The target is the nitrogen fixation protein NifX from Nostocales.

Target sequence: MKVAFTTSDGTHIDTHFGVAKEIDVYEVTKDGFNFVETLTFEGDLEEATHEDKITPKMEAILDCKIVYVKAIGKPVGNKLIKQGITLVRAQEYDKIPDILHVLVQSLNGDAPPLLRKALSEENKELVYAYDEE

Starting nanobody, numbered sequentially: EVQLVESGGGLVQPGGSLRLSCAASDYSISIDQMGWYRQAPGKGREFVAAIFSSGTTNYADSVKGRFTISRDNSKNTVYLQMNSLRAEDTAVYYCAAVQWAYGLTLYWGQGTQVTVSS

Predicted structure:
Amino acid sequence: MKVAFTTSDGTHIDTHFGVAKEIDVYEVTKDGFNFVETLTFEGDLEEATHEDKITPKMEAILDCKIVYVKAIGKPVGNKLIKQGITLVRAQEYDKIPDILHVLVQSLNGDAPPLLRKALSEENKELVYAYDEE
Amino acid sequence: EVQLVESGGGLVQPGGSLRLSCAASDYSISIDQMGWYRQAPGKGREFVAAIFSSGTTNYADSVKGRFTISRDNSKNTVYLQMNSLRAEDTAVYYCAAVQWAYGLTLYWGQGTQVTVSS
Repeated sequence: MKVAFTTSDGTHIDTHFGVAKEIDVYEVTKDGFNFVETLTFEGDLEEATHEDKITPKMEAILDCKIVYVKAIGKPVGNKLIKQGITLVRAQEYDKIPDILHVLVQSLNGDAPPLLRKALSEENKELVYAYDEE
Repeated sequence: EVQLVESGGGLVQPGGSLRLSCAASDYSISIDQMGWYRQAPGKGREFVAAIFSSGTTNYADSVKGRFTISRDNSKNTVYLQMNSLRAEDTAVYYCAAVQWAYGLTLYWGQGTQVTVSS
């Protein structure tokens, strides 16, 4: 599964989703985690313009199951949740490598509520594909 | 808010044993997973062992058969029994607690030193 983090230093989840210039993406499996890419965006997406800078950022992470942010506005957060994304607000002392290690161990153990929600969204696509027949 | 207090570290000879303890001293809600991680000088933190509220356990391959994790759910205390210790086990050992009810909250203890040397 893919997991995204709003980060300016590659280690801490330190930015508001709306103004984040970088989002780091990792692939997480039972065997470990791997860095996938850093997504880059133009900064200040909270300012009123005729350009919609939020929609491209949201679309870039739609294949992510879990998204970690320092903060996010309610309207944008609700849109991400409606797309099946598990949205997590990071704590000040959270480090990306530590979170990734815990996620790997959780895939190898009990499925907690957060992880069960992320996994259940994958199963919706299988049901839809069956109905197309 | 959860605070973790580790104990039981120390100096031991190769082949010796130690038992680490970690207690949640300020516990107000359920802890879904507890575990141990370790960090040797100049290295990143590595997984050692985890125990879930169900009793399920996981171990790093390097410690399987030598280390045993156990949990006293009545006290939110986790133990790490370390047998057949080797020089390679020398590290600071950190207790971790995971709380899923609030979006995967991760708590760390301050660490306890384990030194294996002849």

Every structure and outcome here is a computed prediction, with no experimental confirmation.

Problem: Y102->K changes a binder CDR3 residue with no steady target contact. Is predicted binding preserved, improved or reduced?

Solution: Preserved. Lysine finds no lasting partner either, though binder T56 now meets target D110. The starting design stays.

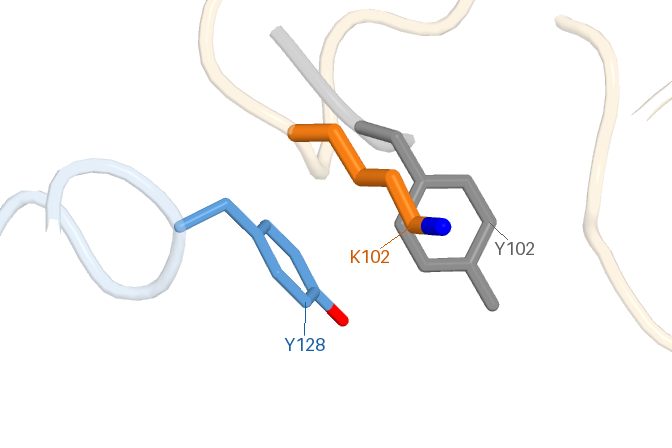
Y102->K near target Y128, with the old side chain gray, the new one orange and target residues blue. These views use one predicted model apiece and draw its polar contacts as dashes; only those that persist from model to model count as bonds in the text.

Problem: N58->L replaces a CDR2 asparagine that rests against target N108 and hydrogen-bonds to its backbone. Does this strengthen, weaken or preserve modelled binding?

Solution: It weakens it, and the change is dropped. The binder cannot be placed reliably, perhaps because leucine's side chain cannot hydrogen-bond.

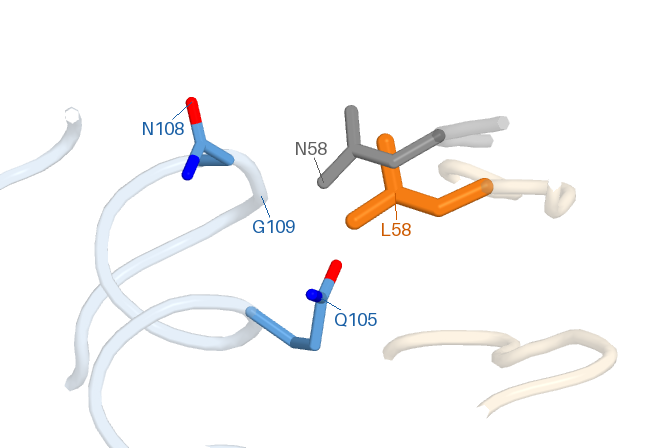
N58->L with target Q105, N108 and G109.

Problem: L106->I alters a CDR3 leucine lying against target D98 and V102. Would the binder be expected to hold on more firmly?

Solution: Yes, and this becomes the best design so far. Isoleucine keeps target V102 and trades D98 for I99, while binder N58 loses its packing against target N108. Two hydrophobic neighbors probably suit this branched side chain better than a charged one.

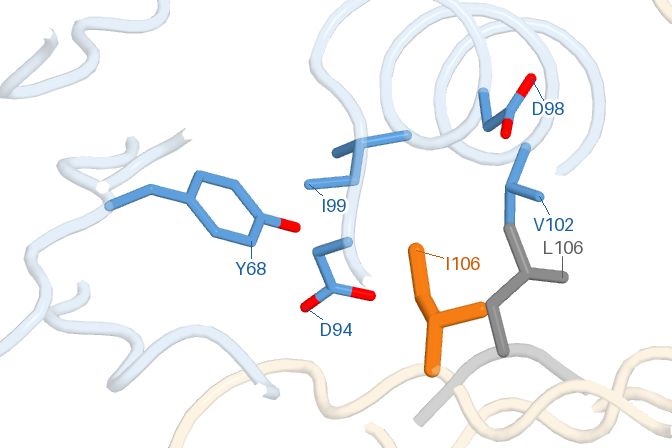
L106->I with target D98, I99 and V102.

Problem: Y102->K returns, with the tyrosine now grazing target Y128 and A129. Is predicted binding preserved, improved or reduced?

Solution: Preserved, so the change is not kept. Lysine makes no steady contact, and binder W100 loses target P113. The tyrosine apparently contributes little.

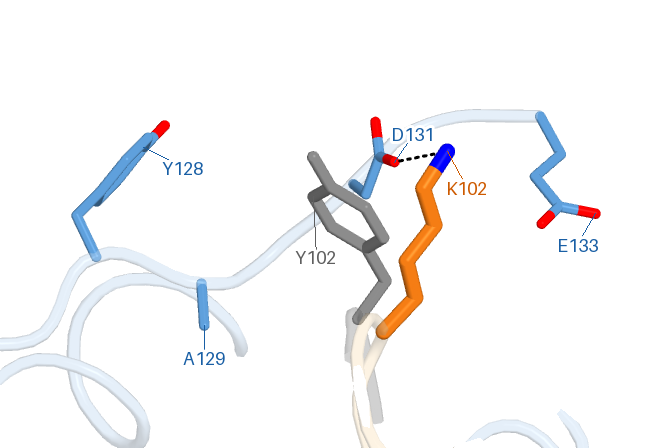
Y102->K with target Y128 and A129.

Problem: T56->I removes a CDR2 hydroxyl that hydrogen-bonds to target D110. What is the best estimate of its effect on binding?

Solution: About the same, by this estimate, so threonine stays. Isoleucine leans on target D110, perhaps making up for the lost bond, and binder W100 again loses target P113.

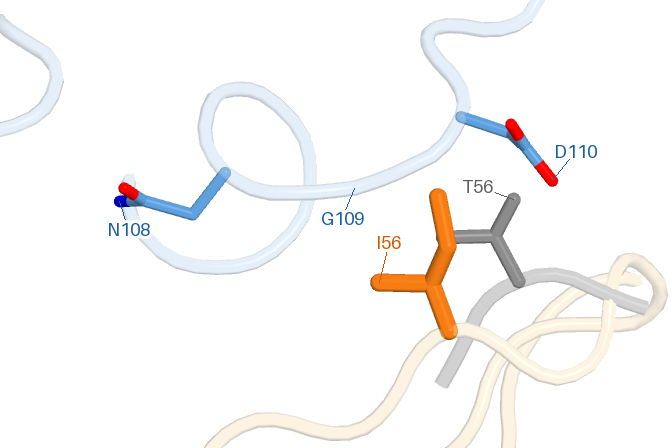
T56->I with target N108, G109 and D110.

Problem: F52->T/L104->F changes two loops. Binder F52 covers target S106 and G109, while L104 brushes target I66, Y68, V88 and L114. Would the modelled grip be firmer?

Solution: No, looser, and both are discarded. T52 hydrogen-bonds to target D110, F104 meets target I66, L103 and S106, and binder W100 loses target P113. Removing the ring at 52 may cost more than the new contacts repay, but this step cannot separate the changes.

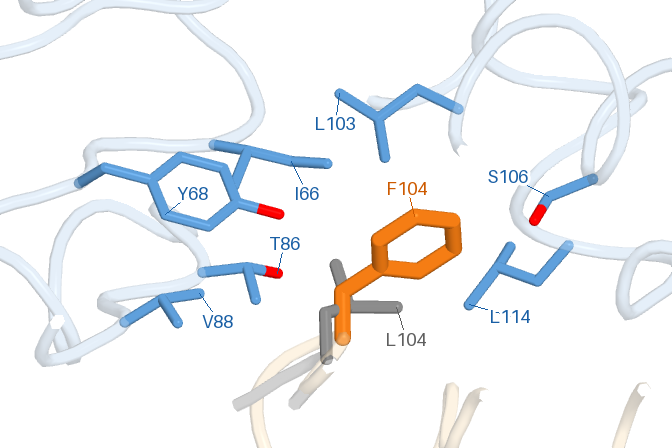
L104->F with target I66, L103 and S106.

Problem: G103->Y enlarges a CDR3 glycine that skims target T86, L87, V88, L114 and A129. Is predicted binding preserved, improved or reduced?

Solution: Reduced, so glycine stays. Tyrosine only grazes target L87, V88 and R89. Binder N58 regains its packing against target N108, and W100 trades target P113 for L115. The loop may need glycine's small size or backbone freedom.

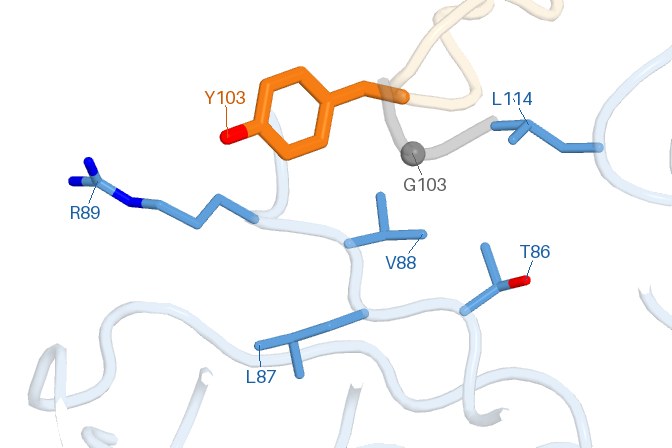
G103->Y with target L87, V88 and R89.

Problem: Consider Q33->L/Y102->F/I106->V. Binder Q33 hydrogen-bonds and packs with target S106, Y102 grazes target Y128 and A129, and I106 contacts target I99 and V102. Does modelled binding strengthen, weaken or hold?

Solution: It weakens sharply, leaving no trustworthy placement, and nothing is kept. Losing the glutamine's hydrogen bond and shortening the isoleucine are both plausible causes.

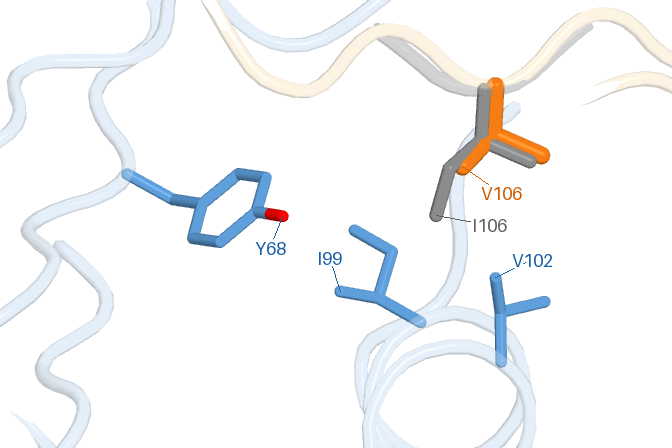
I106->V with target Y68, I99 and V102.

Problem: Y102->K/L104->P replaces two CDR3 residues with only light contacts, Y102 with target Y128 and A129, and L104 with target I66, Y68, V88 and L114. Would the binder be expected to hold on more firmly?

Solution: Yes, and both changes carry forward. K102 only brushes target V88, but P104 nestles against target I66, V88 and L103, and its backbone hydrogen-bonds to target Y68. Since Y102->K alone made little difference, proline probably drives the gain, fitting this hydrophobic patch while stiffening the loop.

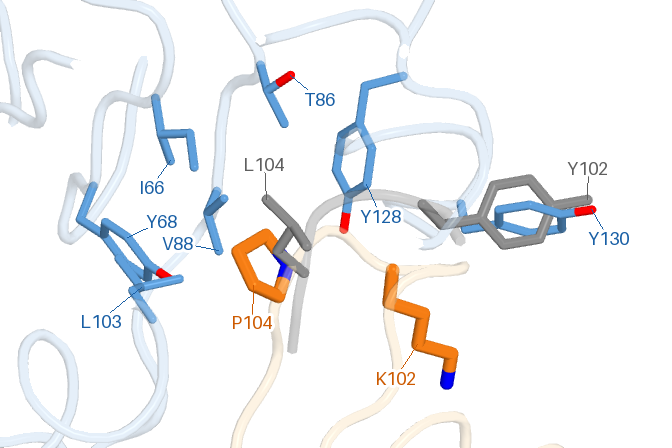
Y102->K/L104->P with target I66, Y68, V88 and L103.

Problem: S54->N/P104->V replaces a serine hydrogen-bonded to target D110 and the proline seated among target I66, Y68, V88 and L103. Is predicted binding preserved, improved or reduced?

Solution: Reduced, and neither is kept. V104 merely skims target Y68, T86 and V88, without the backbone bond. N54 rests against target D110, which now hydrogen-bonds to binder S53 instead of S54 and T56. Binder N58 switches its bond from target N108 to Q105. Losing proline's fit is a likely cause, though it is not isolated.

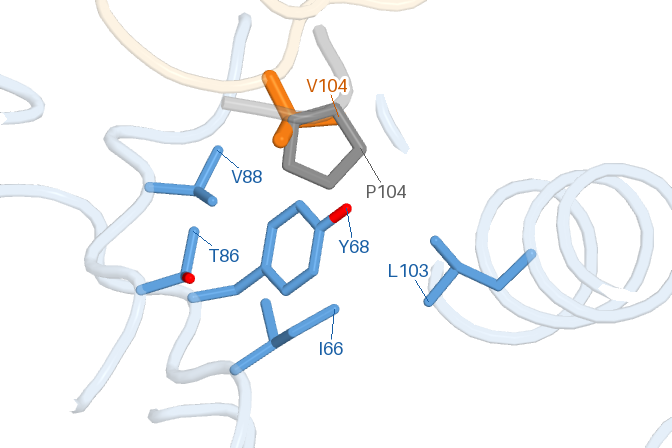
P104->V with target I66, Y68, V88 and L103.

Problem: G103->D/Y107->G changes binder residues that lightly touch target V88 and Q91, respectively. What is the best estimate of the effect on binding?

Solution: Much weaker, by this estimate, with no dependable placement, so both are dropped. Such faint contacts do not explain the loss, but moving a glycine within CDR3 may upset the loop's shape.

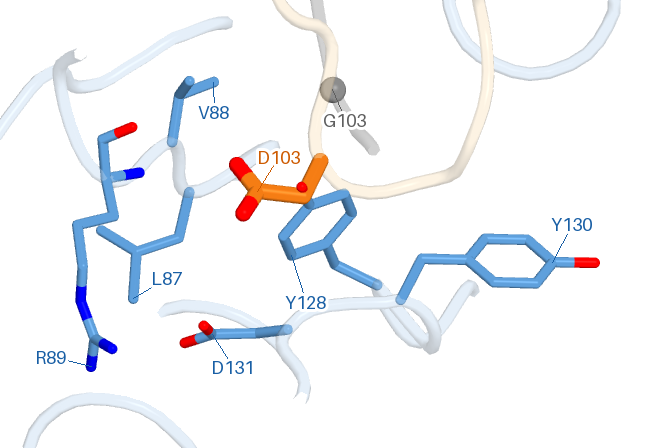
G103->D laid onto the earlier design's pose, with target L87, V88 and R89.

Problem: S53->R lengthens a CDR2 residue with no steady target contact. Would the modelled grip be firmer?

Solution: No, about as firm as before, so serine stays. Arginine only grazes target D110, forming no salt bridge despite their opposite charges. Binder N58 shifts its hydrogen bond from target N108 to Q105.

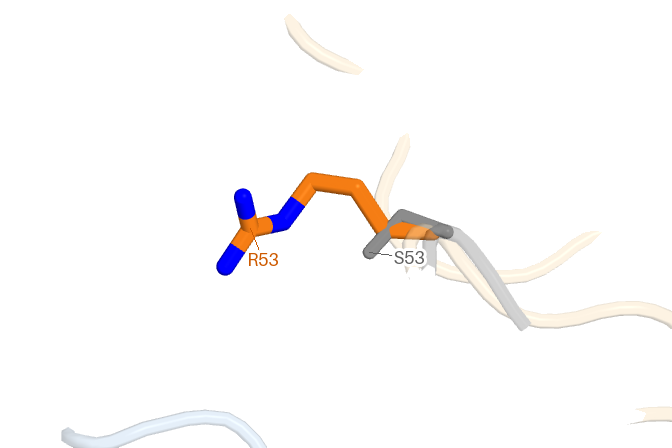
S53->R, with no target residue close enough to draw.

Problem: N58->G/G103->A removes the side chain bonded to target N108's backbone and adds a methyl where glycine brushes target V88. Is predicted binding preserved, improved or reduced?

Solution: Greatly reduced, with no reliable placement, and both are dropped. Either could be responsible, since each position also fared worse when changed alone.

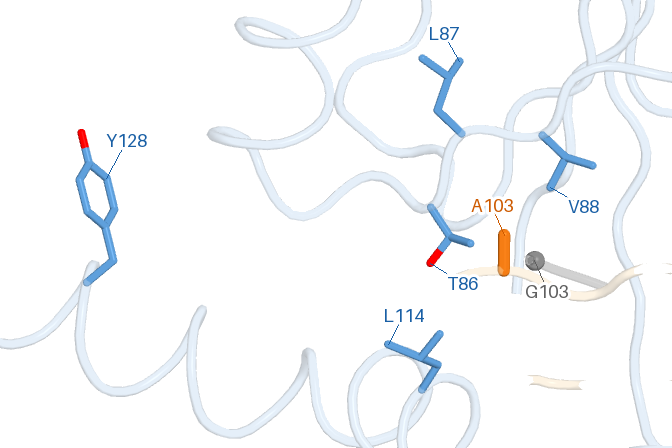
G103->A with target T86, L87 and V88.

Problem: S54->Q/T56->I replaces two CDR2 residues that both hydrogen-bond to target D110. Does modelled binding strengthen, weaken or hold?

Solution: It strengthens, making this the best design so far. Both new side chains lie against target D110. Binder D32 reaches target P112, Q33 bonds to target V102's backbone, and N58 switches from target N108 to Q105. T56->I alone was neutral in an earlier design, so glutamine or the pairing may help the binder settle differently.

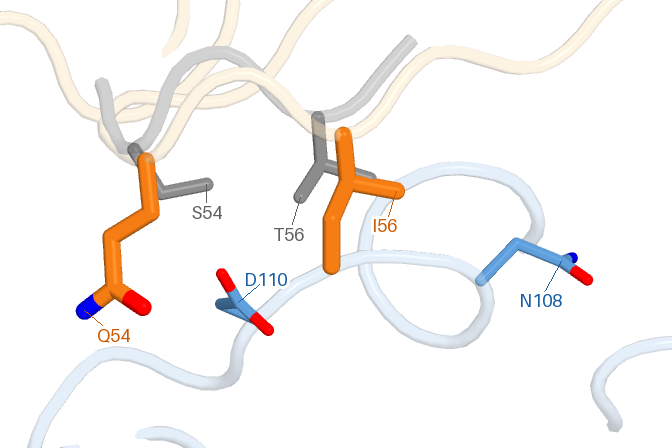
S54->Q/T56->I with target N108 and D110.

Problem: I29->V/S53->R changes two binder residues without steady target contacts. Would the binder be expected to hold on more firmly?

Solution: No, less firmly, and the pair is discarded. Neither new residue engages the target, yet binder D32 loses target P112 and W100 loses target I66 and L103. The effect seems indirect, and its source is unclear.

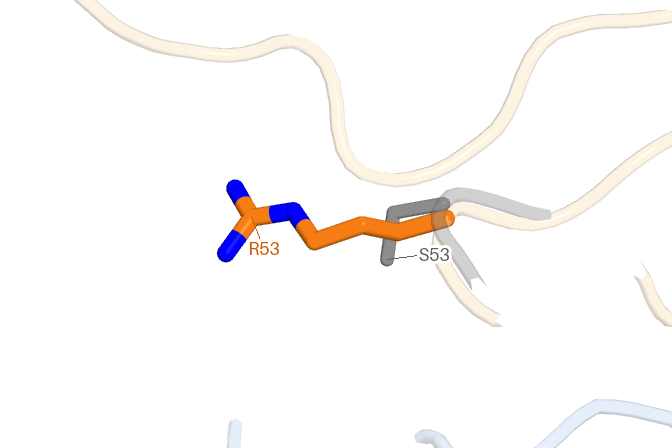
S53->R, with no target residue near enough to show.

Problem: In I29->V/I56->K/Q99->S, binder I56 rests against target D110, while I29 and Q99 have no steady partners. Is predicted binding preserved, improved or reduced?

Solution: Improved, and all three are kept. K56 hydrogen-bonds to target N108's backbone and lies against G109, and binder W100 gains a hydrogen bond to target S106. Lysine's long reach and amino group plausibly suit that backbone. V29 and S99 make no steady contact but could help indirectly.

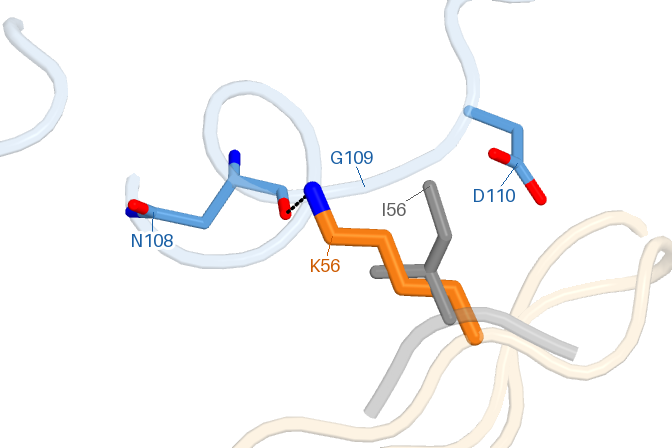
I56->K with target N108, G109 and D110.

The overall best design is confidently modelled and predicted to bind far better than the start: EVQLVESGGGLVQPGGSLRLSCAASDYSVSIDQMGWYRQAPGKGREFVAAIFSQGKTNYADSVKGRFTISRDNSKNTVYLQMNSLRAEDTAVYYCAAVSWAKGPTIYWGQGTQVTVSS

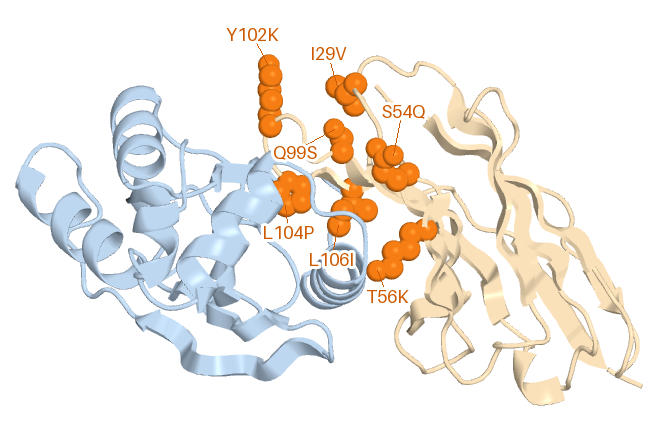
The final complex, with the target pale blue, the binder pale orange and changed side chains as orange spheres.

The predictions favor a hydrophobic CDR3 core against this target. Binder W100 spans target I66, L103, S106, P112, L114 and L115. Position 104 favors proline against target I66, V88 and L103, and 106 favors isoleucine against target I99 and V102. Binder V98 and framework residues Y37 and W108 also surround target V102, while binder R45 forms a salt bridge with target D98, though these positions and W100 were never varied.

Around that core, the predictions favor hydrogen-bonding residues: binder Q33 with target V102 and S106, N58 with target Q105, K56 with target N108, and Q54 with target D110. Binder F52 supplies an aromatic face over target Q105, N108 and G109. Position 102 tolerates tyrosine or lysine, and arginine at 53 brings no benefit. The predictions argue against stripping the amide from 58, adding a side chain at G103 or giving up P104.